Mutating a nanobody against a BON domain-containing protein

The target is a BON domain-containing protein from Geodermatophilus obscurus.

Target sequence, possibly one domain of the protein: MSEMSTDRSPELGQYEIRLEGRLHSRWAAWFDGMSLTNESDGTTVLSGPVVDQAALHGLLQKVRDAGLPLISVAQVDPPRPMCPAPSLADPSTHTGRST

Starting nanobody sequence: EVQLVESGGGLVQPGGSLRLSCTTSTSMSNVFEMGWYRQAPGKQRELVASIISDGRTKYADSMKGRFTISRDNARNTVFLEMNNLTTEDTAVYYCNAFVQLTPYYYKSYWGQGTQVTVSS

All structures and binding outcomes here are computational predictions, and none has been measured.

Trial 1 makes Phe32Val in the binder's CDR1 loop (numbering is sequential along each chain). With this mutation, the parent sequence, meaning the best design so far, is predicted to remain the better binder. Phe32 rests against target His57, Leu60 and Gln61 on a helix, whereas the valine variant cannot be placed on the target with confidence. A short, branched side chain probably cannot span the surface that the ring covers.

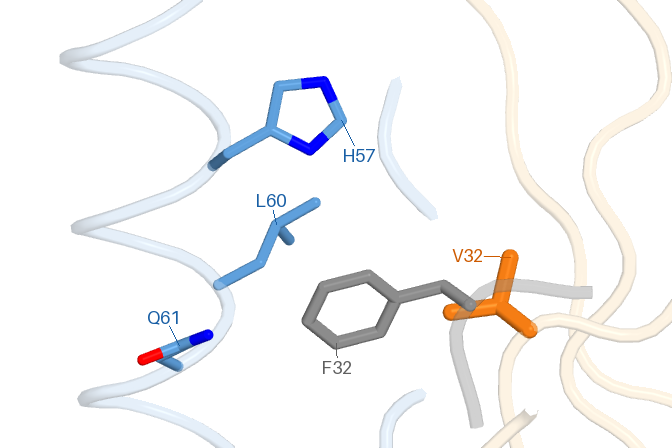
Phe32Val beside target His57, Leu60 and Gln61, with the old side chain gray, the new one orange and target residues blue. Here and below, any dashes link polar atoms that lie close in one sampled model; the discussion ignores those that don't recur across predictions.

Carrying Ser50His + Gln100Ala, the trial 2 binder is predicted to be weaker than the parent sequence. Ser50 in CDR2 hydrogen-bonds to target Arg64, and Gln100 in CDR3 grazes target Gln53. Neither replacement holds a lasting contact, and binder Arg56 and Lys58 lose their hydrogen bonds to target Gln61 and the Arg64 backbone. The bulkier histidine may unsettle CDR2, though neither mutation is tested alone.

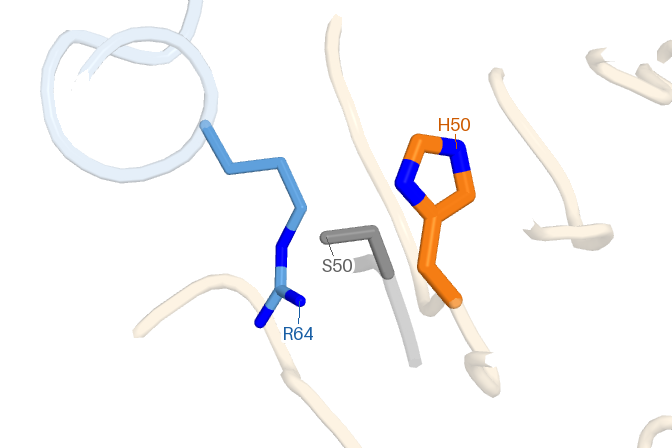
Ser50His beside target Arg64.

The trial 3 mutant, Asp54Glu + Pro103Leu + Ser108Gly, has greatly diminished predicted binding. In the parent sequence, Asp54 in CDR2 brushes target Gln61. In CDR3, the Pro103 backbone hydrogen-bonds to target Gln53, and Ser108 bonds to the backbone of target Leu70 and Ile71. The variant has no reliable placement. Removing proline and adding glycine could both loosen CDR3, but the effects cannot be separated.

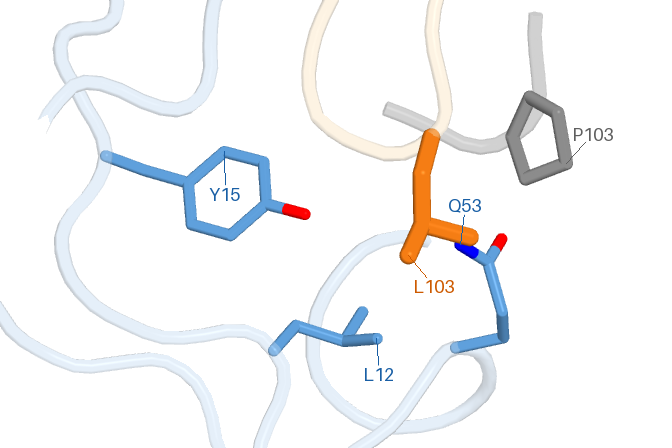
Pro103Leu, overlaid on the parent's pose, near target Leu12, Tyr15 and Gln53.

Trial 4, Tyr104Leu in CDR3, is a large predicted regression from the parent sequence. Tyr104 lies against Gln75 on a target strand, and their backbones share a hydrogen bond. Leucine could make the same backbone bond, yet its complex is uncertain, which suggests that the side chain matters too.

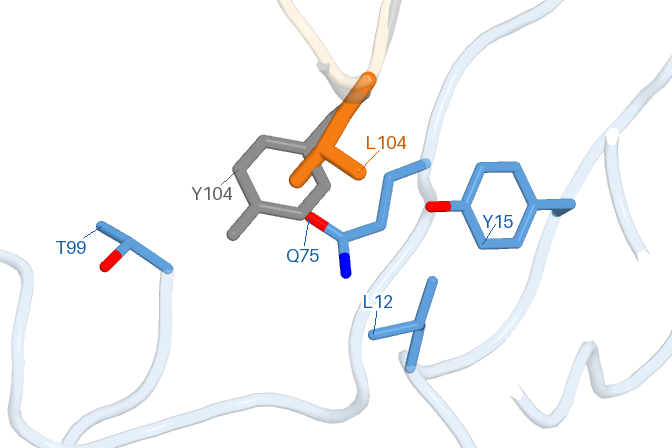
Tyr104Leu near target Leu12, Tyr15 and Gln75.

Under Tyr104Phe in trial 5, predicted affinity goes down. Phenylalanine keeps the ring that meets target Gln75 and drops only the hydroxyl, but the model no longer settles on a binding arrangement. The loss is smaller than with leucine, so a flat ring and a polar group may each contribute.

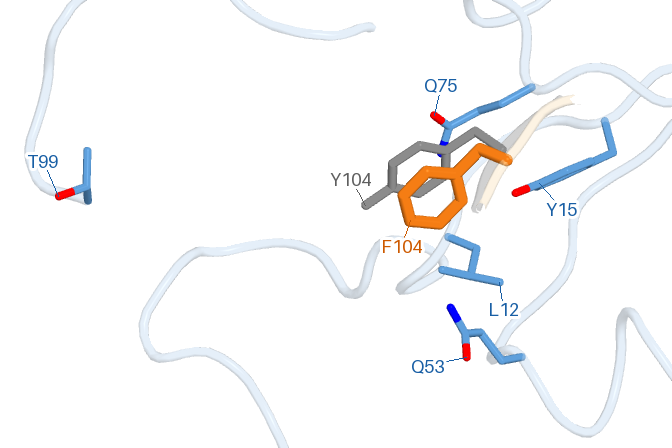
Tyr104Phe near target Leu12, Tyr15, Gln53 and Gln75.

Phe32Asn, in trial 6, seems to hurt modelled binding badly. The ring covering target His57, Leu60 and Gln61 gives way to a small amide, and no dependable complex emerges. Asparagine fares worse than valine, plausibly because it is both short and a poor partner for the nonpolar Leu60.

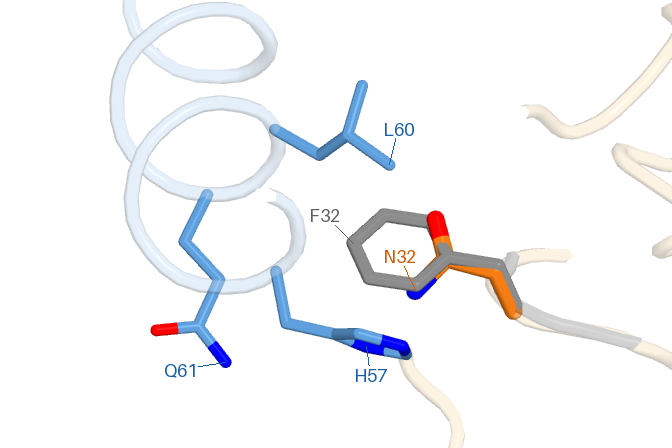
Phe32Asn, overlaid on the parent's pose, beside target His57, Leu60 and Gln61.

With Tyr104His + Ser108Gly in trial 7, the parent sequence is predicted to be outperformed. His104 keeps the packing and backbone bond with target Gln75, and it also touches and hydrogen-bonds to target Tyr15. Its compact ring carries nitrogens that can donate or accept such a bond. Gly108 gives up serine's bond to target Leu70 and its packing against Ile71 but keeps the backbone bond to Ile71, which binder Phe98 now touches. This trial alone cannot divide the credit. Both mutations enter the parent sequence.

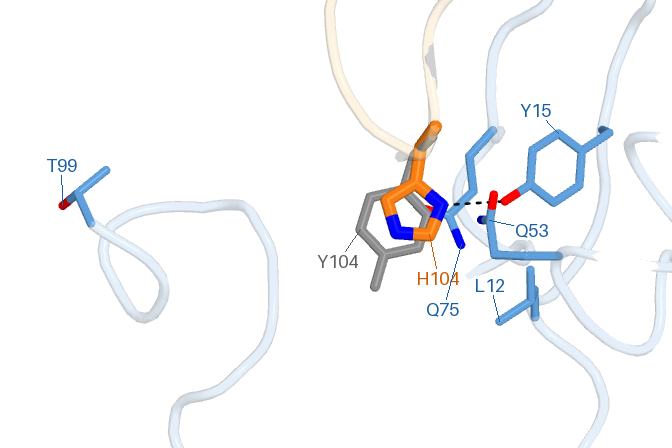
Tyr104His near target Leu12, Tyr15, Gln53 and Gln75.

Carrying Arg56Asn in CDR2, the trial 8 binder is expected to be weaker than the parent sequence. Arg56 hydrogen-bonds to target Gln61, while Asn56 only skims target Arg64. Asparagine can form hydrogen bonds too, but it is probably too short to reach Gln61 in the same way.

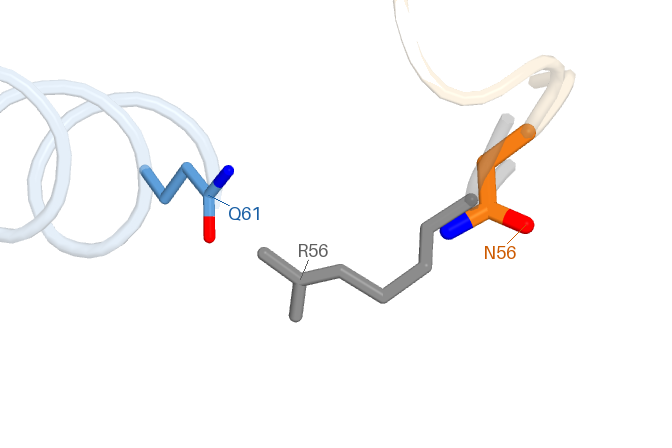
Arg56Asn beside target Gln61.

The trial 9 mutant, Ser53Ile + Tyr106Met, shows diminished predicted binding. In CDR2, isoleucine loses the faint contact of Ser53 with target His57. In CDR3, Met106 keeps tyrosine's packing against target Leu60 and Val73 and its backbone bond to Val73. Binder Gln100 even gains a hydrogen bond to target Gln53, so the contacts do not explain the decline.

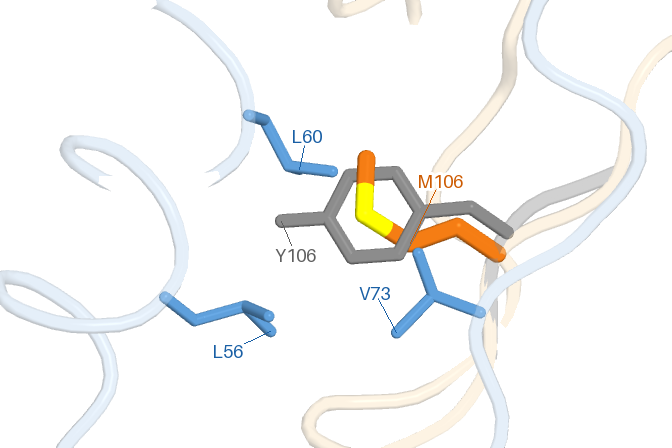
Tyr106Met beside target Leu56, Leu60 and Val73.

Trial 10, His104Tyr, is a large predicted step back from the parent sequence. The restored tyrosine keeps the contacts with target Gln75 and reaches Leu12, but the packing and hydrogen bond with target Tyr15 disappear. Because binder Gly108 stays, this reversal isolates position 104. Histidine is strongly favored in this background, perhaps for its fit against Tyr15.

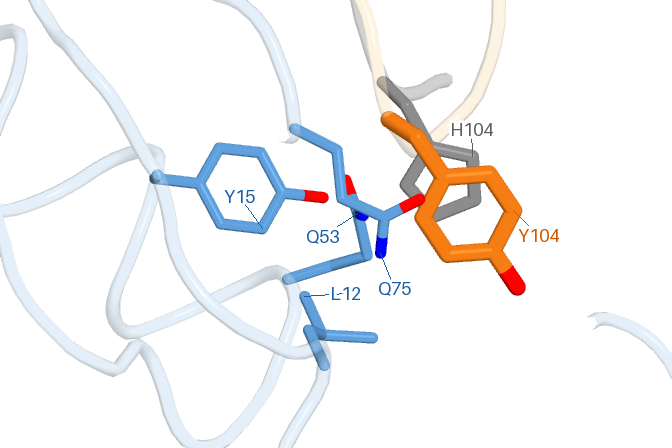
His104Tyr near target Leu12, Tyr15, Gln53 and Gln75.

Under Phe98Tyr in trial 11, computed affinity falls sharply. Phe98 in CDR3 lies along target Leu70, Ile71, Ser72 and Val73. Of these, Tyr98 keeps only Leu70, and it now touches and hydrogen-bonds to target Arg64. Binder Lys58 gains a salt bridge to target Asp65, but binder Phe32 loses Gln61 and Ile52 loses Arg64. The hydroxyl may need a polar partner in a largely nonpolar spot, and satisfying it seems to cost packing elsewhere.

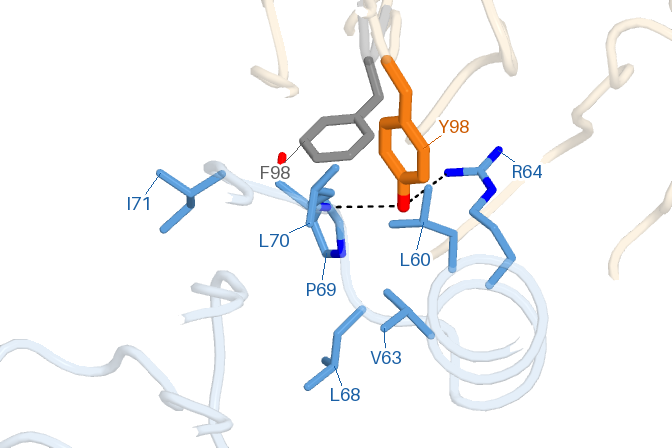
Phe98Tyr among target Leu60, Arg64, Leu70 and Ile71.

Phe32Ala, in trial 12, appears to damage predicted binding severely. A methyl group replaces the side chain that covers target His57, Leu60 and Gln61, and the binder's position becomes uncertain. Together with valine and asparagine, this suggests that the helix needs a broad partner.

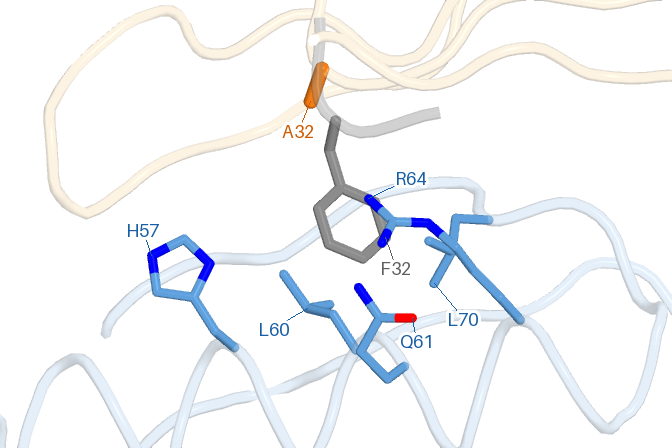
Phe32Ala near target His57, Leu60, Gln61 and Arg64.

If Glu33Ser + Tyr105Met + Tyr106Arg is made, as in trial 13, the parent sequence is predicted to be much the better binder. Glu33 in CDR1 forms a salt bridge with target Arg64, Tyr105 in CDR3 covers target Ala74, and Tyr106 meets target Leu60 and Val73. The variant yields no trustworthy complex. Placing a charged arginine against nonpolar residues is a plausible cost, but any of the mutations could contribute.

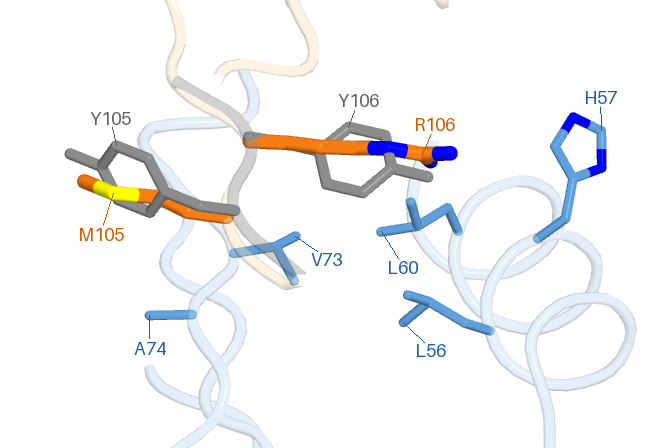
Tyr106Arg and Tyr105Met, overlaid on the parent's pose, near target Leu56, Leu60, Val73 and Ala74.

Carrying Tyr105Trp, the trial 14 binder is predicted to be far weaker than the parent sequence. Tyr105 sits against target Ala74, between binder residues whose backbones bond to the same strand. With tryptophan, the binder cannot be placed reliably. The larger ring may disturb that pairing, or the tyrosine hydroxyl may be missed.

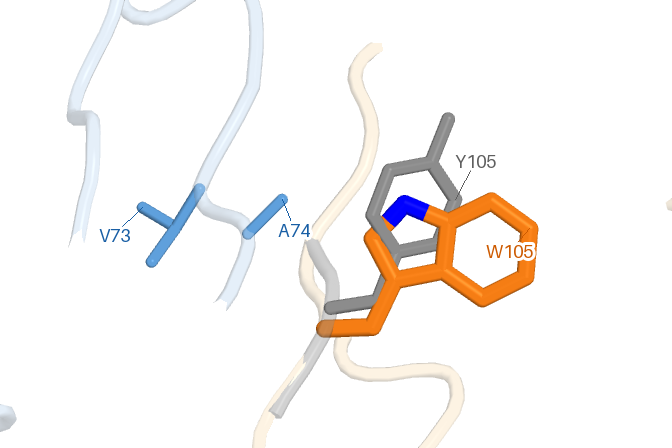
Tyr105Trp beside target Val73 and Ala74.

The trial 15 mutant, Thr57Gln + Tyr105Trp, has greatly reduced predicted binding. Thr57 in CDR2 makes only glancing contact with target Arg64, and the tyrosine over target Ala74 is replaced as before. The complex is again uncertain. Tryptophan alone produces a large loss, and Gln57 does not rescue it.

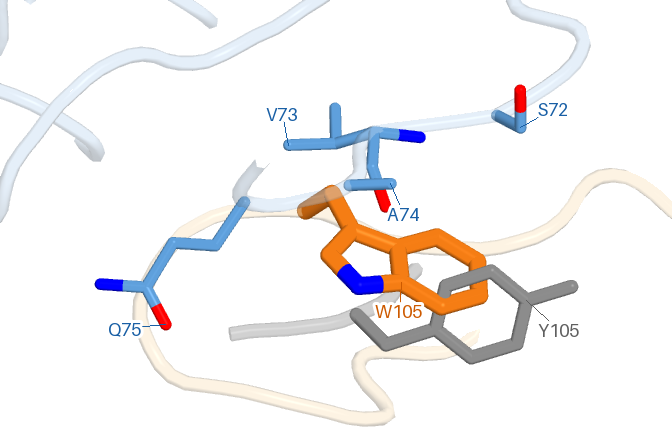
Tyr105Trp, overlaid on the parent's pose, along target Ser72, Val73, Ala74 and Gln75.

Trial 16, His104Trp, is a large computed regression. Histidine engages target Tyr15 and Gln75, whereas the tryptophan variant finds no convincing placement. Tryptophan also has a ring nitrogen that can donate a hydrogen bond, so histidine's advantage probably depends on size and geometry as well as polarity.

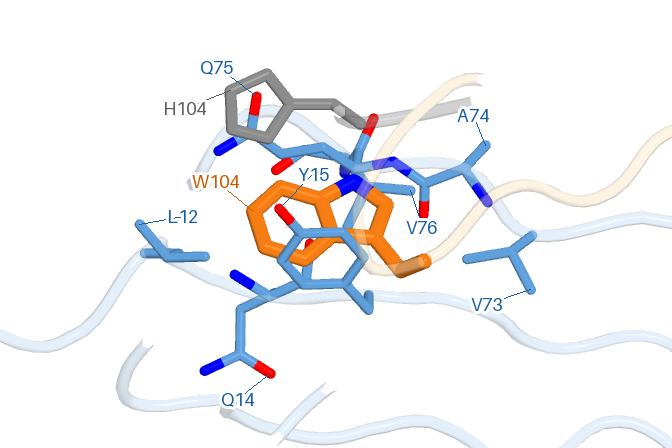
His104Trp, overlaid on the parent's pose, near target Leu12, Gln14, Tyr15 and Gln75.

Under Phe32Val + Lys58Leu in trial 17, predicted affinity drops steeply. Val32 has no stable hold on the target helix. In CDR2, Leu58 still leans on target Arg64 but, lacking lysine's amino group, loses the hydrogen bonds to the backbone of Arg64 and Asp65. Binder Phe98 also loses target Ile71. Valine is already unfavorable in trial 1, and the share due to Leu58 is unknown.

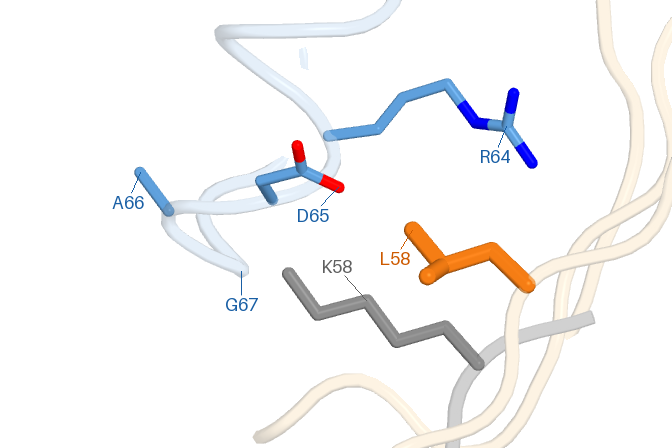
Lys58Leu beside target Arg64, Asp65, Ala66 and Gly67.

Phe98Leu, in trial 18, seems to help modelled binding, and it joins the parent sequence. Leu98 keeps target Leu70 but gives up Ile71, Ser72 and Val73, while binder Phe32 loses target Gln61. These losses do not explain the gain. One reading that also fits the tyrosine result is that this site prefers a nonpolar side chain of modest size.

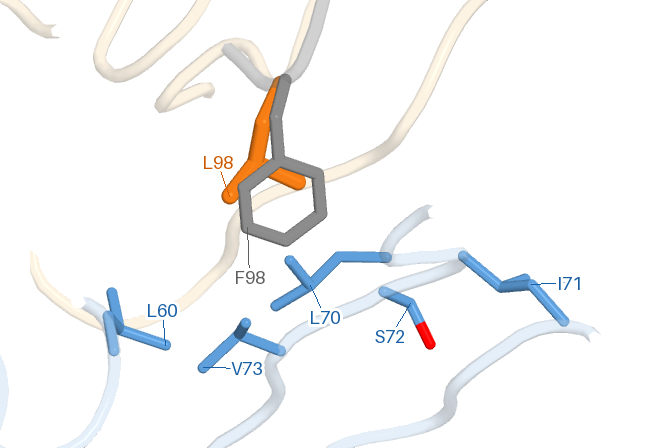
Phe98Leu near target Leu60, Leu70, Ile71, Ser72 and Val73.

With Phe32Trp + Glu33Thr + Arg56Pro in trial 19, the parent sequence is predicted to be surpassed. Trp32 keeps target His57 and Leu60 and regains Gln61, as a broader ring might. Thr33 gives up the salt bridge and hardly reaches target Arg64. Pro56 trades arginine's hydrogen bond to target Gln61 for packing against it, and its backbone bonds to Arg64, against which binder Ser50 now also packs. The new contacts may outweigh the lost salt bridge, but no single mutation can be credited. All three are kept.

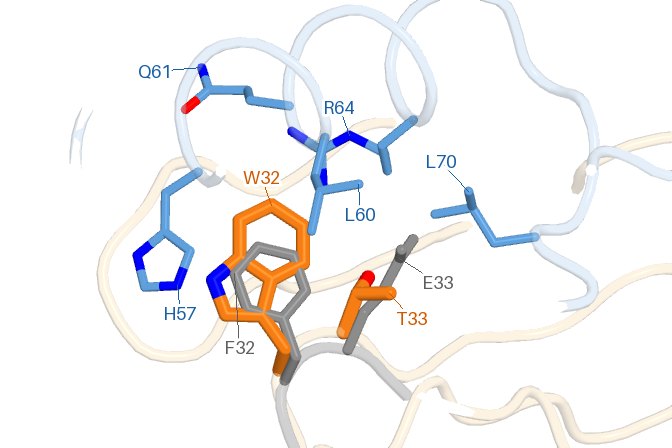
Phe32Trp and Glu33Thr near target His57, Leu60, Gln61 and Arg64.

The best design overall carries Phe32Trp + Glu33Thr + Arg56Pro + Phe98Leu + Tyr104His + Ser108Gly. It is predicted to bind far better than the starting nanobody, and its interface is modelled with confidence.

Final sequence: EVQLVESGGGLVQPGGSLRLSCTTSTSMSNVWTMGWYRQAPGKQRELVASIISDGPTKYADSMKGRFTISRDNARNTVFLEMNNLTTEDTAVYYCNALVQLTPHYYKGYWGQGTQVTVSS

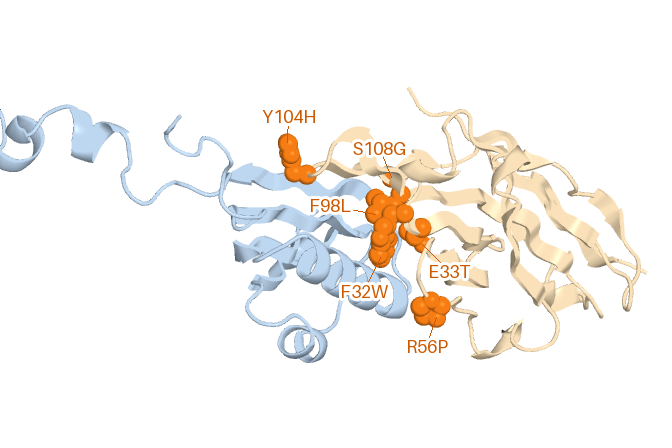
The whole final complex, with the target pale blue, the binder pale orange and side chains that differ from the start as orange spheres.

Against the target helix, the predictions favor a large aromatic residue at binder position 32, covering His57, Leu60 and Gln61. They also favor a CDR2 that surrounds target Arg64, as binder Ser50, Ile52, Pro56 and Lys58 do. A salt bridge from binder position 33 appears dispensable, at least alongside Trp32 and Pro56.

Along the target strand, the favored designs pair the backbones of binder residues 104, 106 and 108 with target Gln75, Val73 and Ile71. Histidine is preferred at 104 alongside Gly108, although its contact with target Tyr15 is absent from the final model and may not be the whole reason. Tyrosine remains at 105, over target Ala74, and at 106, where it finally packs against target Leu56, Leu60 and Val73 and hydrogen-bonds to Gln53 and His57. Leucine suits position 98, against target Leu70. In the binder framework, Tyr37 and Trp110 meet target Pro69 and Arg45 pairs with target Glu20, though no trial tests them.

The predictions argue against small side chains at binder position 32, asparagine at 56, tyrosine at 98, leucine or phenylalanine at 104, and tryptophan at 104 or 105. They favor matching each side chain's size and polarity to its site over simply adding contacts.